Student: The target is a DUF1934 domain-containing protein from Brevibacillus, and its site consists mostly of strands, with adjoining loops.

Target: MQDVLLDLHSKQRSGGQLEEVTQRYHSKAVAKPSGWFFSYHESIGDVGEVRTVLKISDAEVTILRQGSLEMKQRFQSGVSTESIYHSPFGRFRMKVHTRRMQVTKEGNRPTAVDISYQLWLNDAYVGEVDLAFQLDWR

Starting 66-residue minibinder: MTPAERFLAELERQLAAGSFDYDFDLESYEEFRRLLESGAPEAEVTVAMARLFYLLGILPYSGPRR

Predicted starting complex, target first:
């Protein structure tokens, strides 16, 4: 199990509005036959504590959140996937169509993940999201 | 209460308490509140709520800007 710094850059376009966010997490990385797993913690405003796992394989990326928010969302290029997002405010149906997903590796280790996807929440089209992870193996 | 009503109530509690830990777009909050309070179509309320969810880190990977 290894410490890896995870930098997140995110953009969301919704109704002509563009929002951008950057975050940095201290993750622990584990290699398994099915891919690399990166675990980290988030404190989300007054919502609470969330444990997040980022699973990276060549063909798909999965984000799992547990705690005050619970979800499991799979990303795979050209594929539409659905999940139920559990929050303190209730459940929401989240649908994602992944336009493209790219994993960059150095040797056997991922160093970047780029995902572009469309998002629906409770069947309402929200917009488009570009999601970029940079993994600093120190 | 609907999920949107629950969310608005929580936002208003945080504003009254002065407890926000990060900046967010007050225009997005005001748009969400206006749509919900005016009885706008559910889809419009949902999109406005999702934009706030994104800004607050509730949707994946938009956490607090600090």
């Amino acid at each position: 199990m290894q410490d890896v710094l995870l930098d997140l850059h995110s953009k969301q376009r919704s109704g002509g509005q563009l929002e951008e966010v950057t975050q940095r997490y201290h993750s622990k990385a584990v290699a398994k036959p099915s891919g690399w797993f990166f675990s980290y913690h988030e404190s989300i405003g007054d919502v609470g504590e969330v444990r997040t796992v980022l699973k990276i394989s060549d063909a798909e990326v999965t984000i799992l959140r547990q705690g005050s928010l619970e979800m499991k969302q799979r990303f795979q290029s050209g594929v539409s996937t659905e999940s139920i997002y559990h929050s303190p405010f209730g459940r929401f149906r989240m649908k994602v169509h992944t336009r493209r997903m790219q994993v960059t590796k150095e040797g056997n280790r991922p160093t970047a993940v780029d995902i572009s996807y469309q998002l629906w929440l409770n069947d309402a089209y929200v917009g488009e999201v570009d999601l970029a992870f940079q993994l600093d193996w120190r | 209460m609907t999920p949107a009503e629950r969310f608005l109530a929580e936002l208003e509690r945080q504003l009254a308490a002065g407890s926000f830990d990060y900046d967010f777009d007050l225009e997005s909050y005001e748009e969400f509140r206006r749509l919900l309070e005016s009885g706008a179509p559910e889809a419009e309320v949902t999109v406005a709520m999702a934009r706030l969810f994104y800004l607050l880190g509730i949707l994946p990977y938009s956490g607090p800007r600090r």

How do they meet?

Tutor: The binder's first helix rests on target F89 and F92, its third helix lies against the strands, and its closing loop reaches target R65 and nearby hydrophobic residues. All structures and outcomes here are computed predictions about the interface, not measurements.

Student: The first trial makes R13→K, A50→T, R51→Y and Y54→T. Binder R13 has no steady contact; in helix 3, A50 touches target V126, R51 pairs with target E19, and Y54 hydrogen-bonds to target S10. Favourable or unfavourable?

Tutor: Strongly unfavourable, by prediction. No reliable bound arrangement emerges, perhaps because a salt bridge and a well-packed ring disappear together.

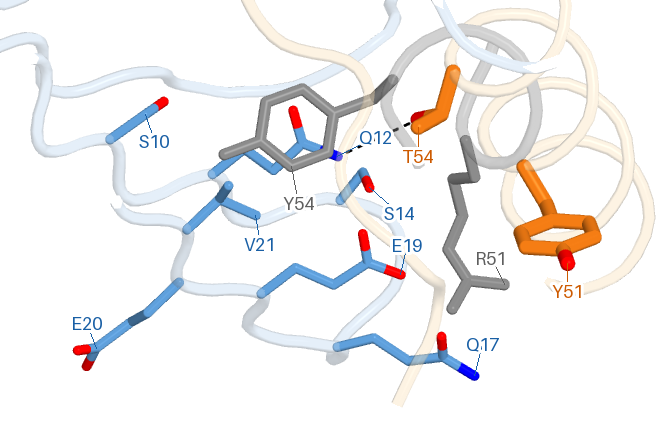
Y54→T and R51→Y, old side chains gray and new ones orange, with target S10, Q17 and E19 in blue. Each close-up shows one of several predicted models, with close polar atoms joined by dashes; the discussion ignores those that don't recur across predictions.

Student: Binder E10 touches target F89, V47 grazes target Y125, and Y54 and L55 meet target E19. What do E10→D, V47→A, Y54→H and L55→M do to affinity?

Tutor: They lower predicted affinity. Histidine still bonds to target S10, but not to its backbone, and binder R51 loses its salt bridge. Either loss could matter.

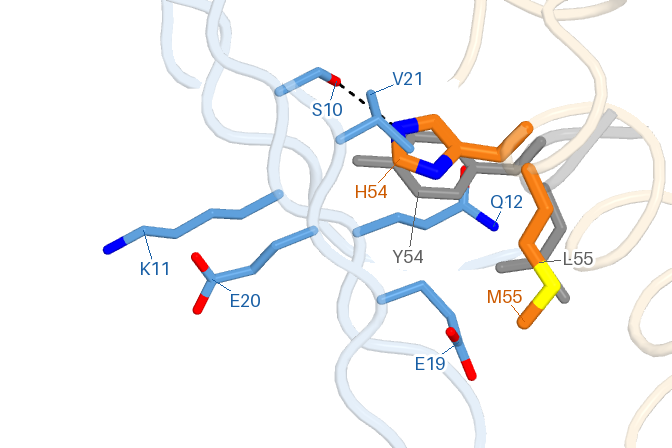
Y54→H and L55→M beside target S10, E19 and V21.

Student: Binder Y54 lies across the strands, while loop residue Y61 nestles against target L8, I63 and F133. Tell me whether Y54→N with Y61→M affects binding.

Tutor: It seems to: modelled binding weakens sharply, leaving the binder's placement uncertain. Removing both rings may cost too much packing.

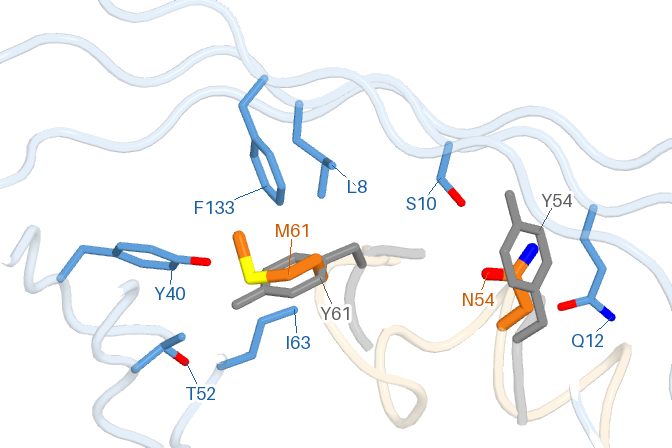
Y61→M and Y54→N with target L8, S10 and I63.

Student: Binder E10 rests on target F89, and P64 brushes target Q23. Is binding preserved, improved or reduced following E10→S and P64→A?

Tutor: Improved in the prediction, so this becomes the reference, the design that subsequent edits build on. Both contacts persist, and binder P60 reaches target I63. Removing a negative charge near target D46 may help, though neither edit is tested alone.

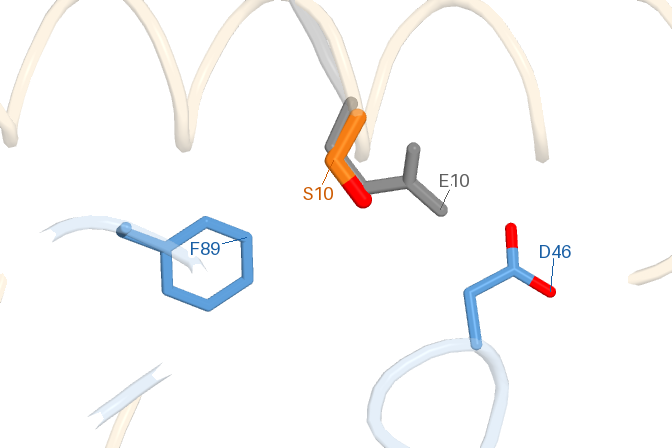
E10→S near target D46 and F89.

Student: Binder R33 sits off the interface, while I58 contacts target V47 and L69. Quick check on R33→K with I58→Q: gain, loss or wash?

Tutor: A predicted loss. Glutamine gives up target L69 and a backbone hydrogen bond to target R65. Its polar amide probably suits this greasy patch poorly.

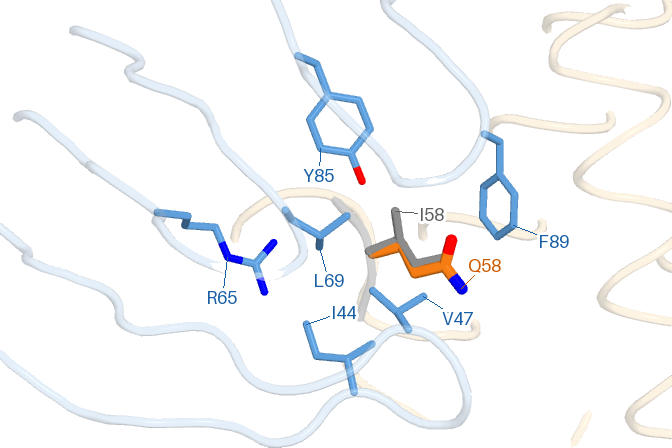
I58→Q among target V47, R65 and L69.

Student: Binder Y54 bonds to target S10, and S62 skims target L8 and V21. Do Y54→H and S62→H strengthen binding?

Tutor: No, computed binding gets weaker. Both histidines pack against the strands, but binder Y61 loses its backbone bond to target S10, which may outweigh the added contacts.

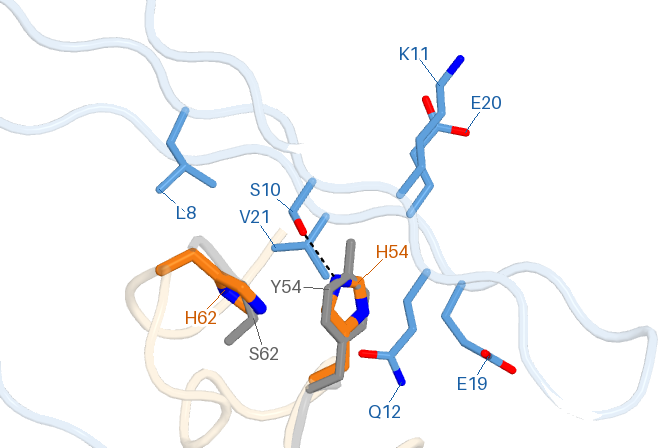
Y54→H and S62→H with target L8, S10 and V21.

Student: Binder F7 leans on target F89, and Y54 covers target Q12, E19 and V21. Is F7→W with Y54→T favourable or unfavourable?

Tutor: Very unfavourable in the model, with no dependable complex. Threonine probably cannot span the surface a ring covers, although the bulkier tryptophan may contribute.

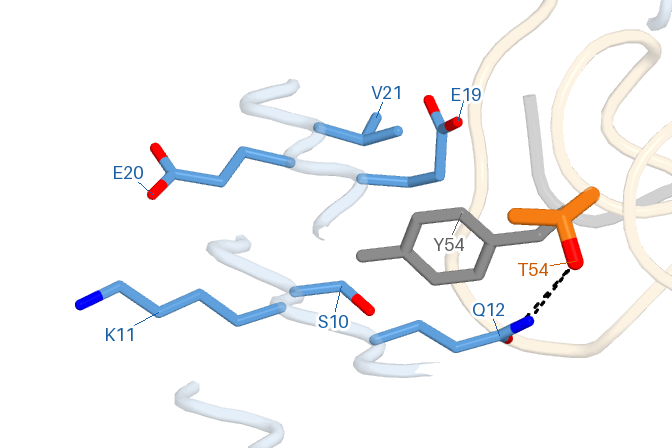
Y54→T facing target Q12, E19 and V21.

Student: Binder E30 and L36, in helix 2, lack steady target contacts. Y54 bonds to target S10, and Y61 packs against target L8, I63 and L131. What do E30→R, L36→V, Y54→F and Y61→G do to affinity?

Tutor: They raise predicted affinity, and all four enter the reference. Phenylalanine spreads over target S10 to Q12 and E19 to V21, suggesting the ring matters more than the hydroxyl. Glycine keeps the backbone bond to target S10 and may let the loop settle. Binder S10 and R13 now engage target D46, and L59 bonds to target R65. No single edit can take the credit.

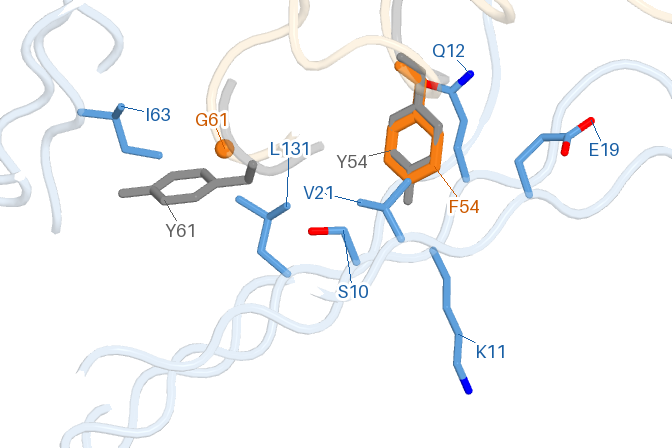
Y54→F and Y61→G with target S10, V21 and I63.

Student: Binder A43 grazes target A124, F54 and L55 touch target E19, and A64's backbone bonds to target Q23. Tell me whether A43→D, F54→Y, L55→K and A64→P affect binding.

Tutor: They don't appear to in the prediction, so the reference stays. Tyrosine regains its bonds to target S10 and lysine pairs with target E19, but losing the Q23 bond and binder R13's salt bridge may offset that.

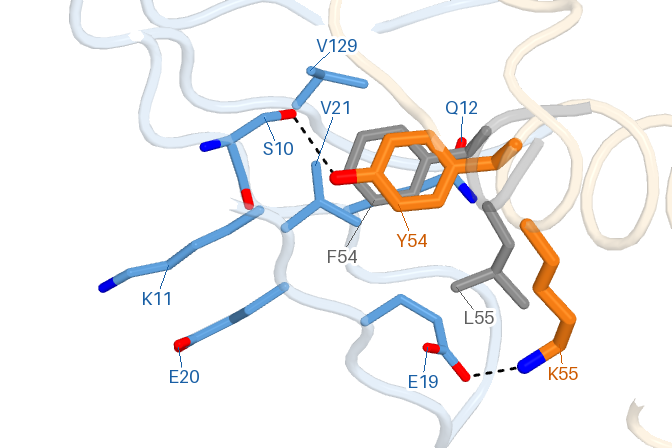
F54→Y and L55→K beside target S10 and E19.

Student: Binder F7 touches target F89, A50 meets target V126, F54 covers the strands, and G63 skims target Q23. Is binding preserved, improved or reduced following F7→Y, A50→E, F54→I and G63→A?

Tutor: Greatly reduced, as modelled, with no convincing placement. A charge against valine and the loss of the flat ring are both plausible causes.

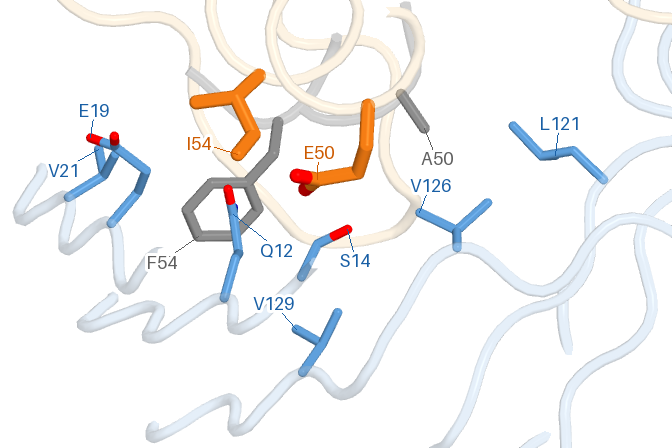
F54→I and A50→E near target Q12, V21 and V126.

Student: Binder P3 and M49 both press on target F92. P3→D with M49→T: gain, loss or wash?

Tutor: A large predicted loss. Aspartate touches target F89 instead, and the short threonine makes no lasting contact. Target F92 seems to need nonpolar cover.

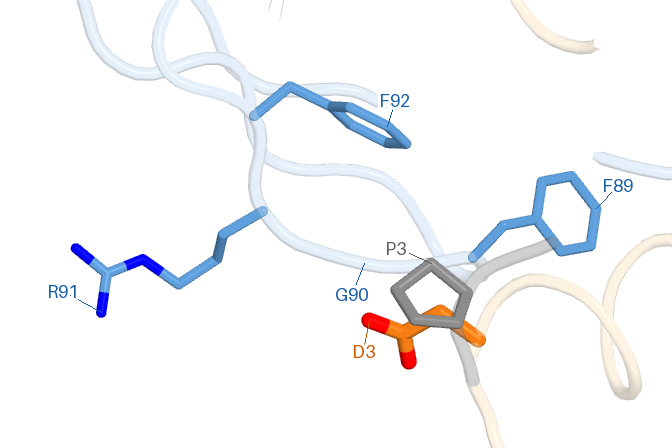
P3→D beside target F89 and F92.

Student: Binder F7 contacts target F89, while V47 only brushes target S14 and A124 to V126. Do F7→M and V47→T strengthen binding?

Tutor: No, predicted binding gets much weaker. Methionine touches target F89 and F92, and threonine meets target S14, but binder P3 and R6 lose their hold on those rings. Phenylalanine may help seat helix 1.

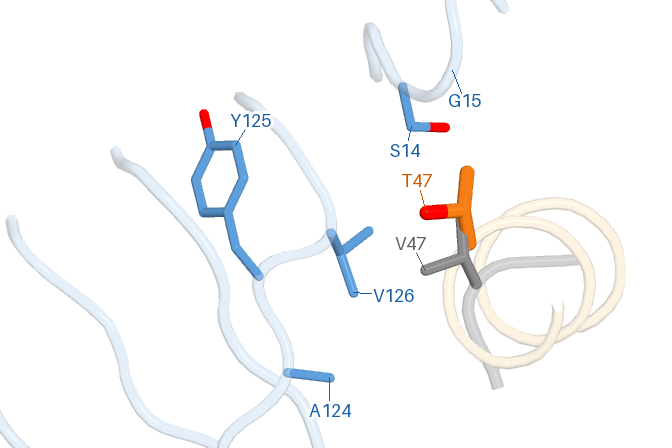
V47→T with target S14, Y125 and V126.

Student: Binder S28 grazes target E19, M49 covers target F92, L59 touches target L119, and G61 bonds to target S10. Are S28→D, M49→E, L59→T and G61→L favourable or unfavourable?

Tutor: Highly unfavourable by computation, and the complex is poorly defined. Placing acids beside a glutamate and a hydrophobic ring could explain it, as could altering the loop.

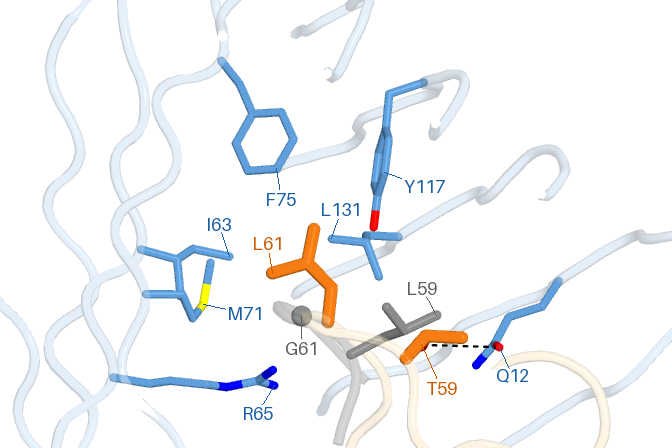
G61→L and L59→T among target I63, R65 and Y117.

Student: Binder T46 touches target L121, M49 and F53 share target F92, and I58 meets target L69. What do T46→P, M49→Y, F53→M and I58→V do to affinity?

Tutor: They lower expected affinity steeply, leaving no trustworthy arrangement. Proline may disrupt helix 3 while the other edits reshape its hydrophobic face and the loop.

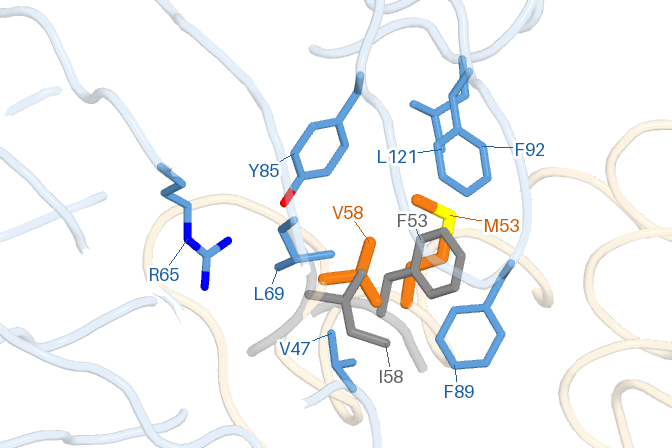
I58→V and F53→M with target L69, F89 and F92.

Student: Binder S10 bonds to target D46, and I58 sits against target V47 and L69. Tell me whether S10→W with I58→Q affects binding.

Tutor: It seems to: predicted binding weakens. Tryptophan packs against target D46, V47 and F89, and glutamine adds a bond to target Y85. However, both the hydrogen bond and binder R13's salt bridge to D46 vanish, and glutamine leaves target V47, probably costing more.

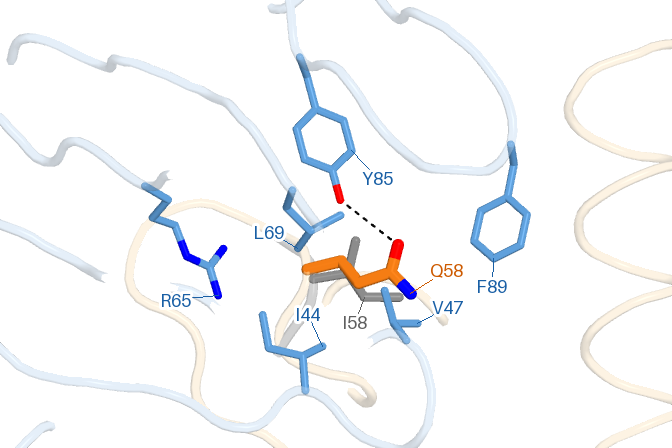
I58→Q near target V47, L69 and Y85.

Student: Binder D25 lies near the like-charged target E19, T46 touches target L121, A50 meets target V126, and P60 contacts target M71, Y85 and M94. Is binding preserved, improved or reduced following D25→R, T46→Y, A50→L and P60→M?

Tutor: Much reduced in the model. The binder shifts, with tyrosine bonding to target R91's backbone, leucine meeting target F92, and methionine reaching target F75. The larger side chains probably don't fit the original seating.

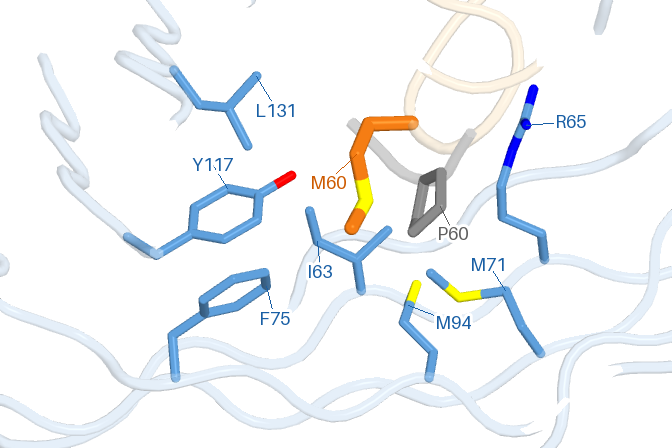
P60→M among target M71, F75 and M94.

Student: Binder R6 bonds to target F89's backbone, and I58 touches target V47 and L69. R6→K with I58→K: gain, loss or wash?

Tutor: A heavy computed loss. Binder K6 lacks that bond, and K58 leaves target V47 and pairs with target D46 in place of binder R13. Trading salt bridges apparently cannot repay those losses.

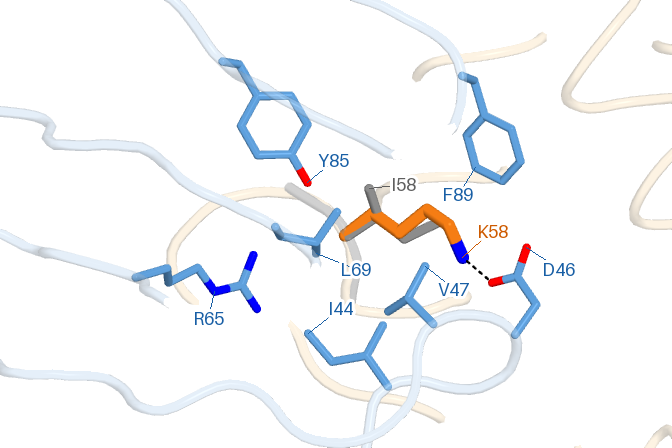
I58→K beside target D46, V47 and L69.

Student: Binder D25 neighbours target E19, A43 skims target A124, F54 spans the strands, and I58 meets target V47 and L69. Do D25→R, A43→N, F54→Q and I58→W strengthen binding?

Tutor: No, modelled binding gets weaker. Tryptophan keeps isoleucine's contacts and adds target F89, but glutamine touches only target Q12. Lost ring packing is a likely cause, alongside broken links to target D46.

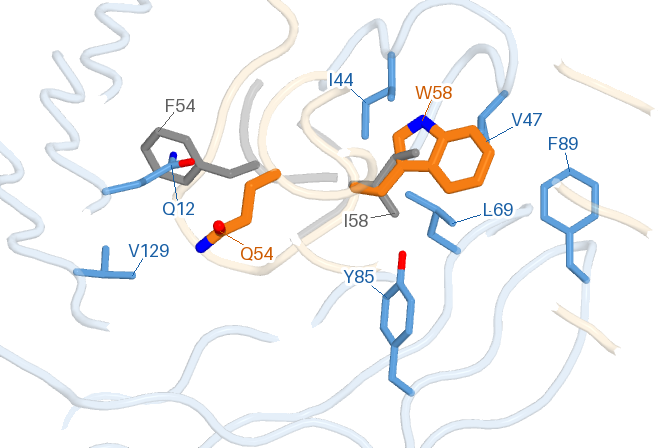
I58→W and F54→Q with target Q12, V47 and F89.

Student: Binder R6 and F53 hold target F89, A43 brushes target A124, and L59 touches target L119. Are R6→Y, A43→S, F53→M and L59→Q favourable or unfavourable?

Tutor: Strongly unfavourable, as predicted. Tyrosine lacks arginine's hydrogen bond, methionine misses target F89, and glutamine trades target L119 for a bond to target Q12. Together they probably loosen the hydrophobic centre of the interface.

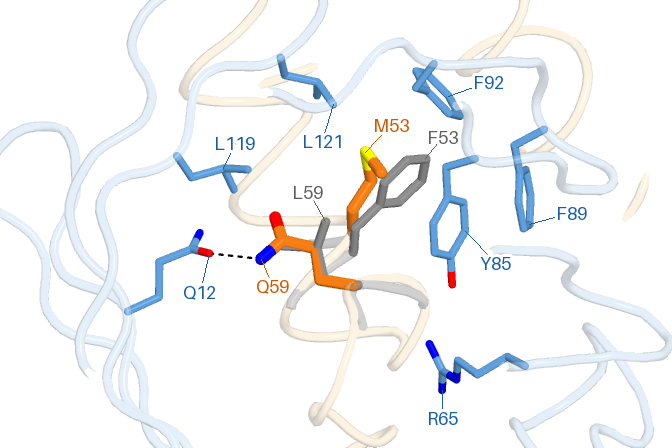
L59→Q and F53→M near target Q12, F89 and L119.

Student: Which design is best overall?

Tutor: The reference from the eighth trial, carrying E10→S, E30→R, L36→V, Y54→F, Y61→G and P64→A. It is predicted to bind far better than the start, with a confidently modelled interface.

Its sequence: MTPAERFLASLERQLAAGSFDYDFDLESYREFRRLVESGAPEAEVTVAMARLFFLLGILPGSGARR

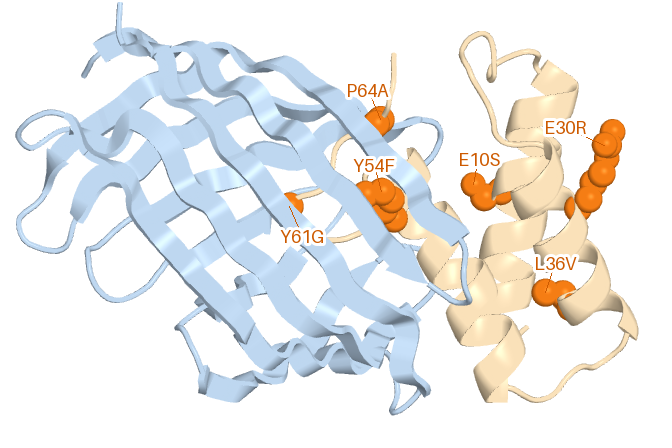
The final complex, with the target pale blue, the binder pale orange and changed side chains as orange spheres.

Student: What does this target want from a binder?

Tutor: Since the edits come in groups, individual preferences are inferences. The predictions favour phenylalanine or tyrosine at binder position 54, across the strands, and isoleucine at 58, against target V47 and L69. They favour nonpolar P3, F7, M49 and F53 around target F89 and F92, with R6 bonding to the backbone there.

They also favour a small A50, binder S10 and R13 facing target D46, and R51 pairing with target E19. The binder's loop does best with hydrophobic L59 and P60 and backbone bonds to target R65, Y85 and S10, while position 61 can do without a ring. They disfavour small or polar replacements at 54, polar or charged residues on the hydrophobic patches, and extra bulk at 46 and 50.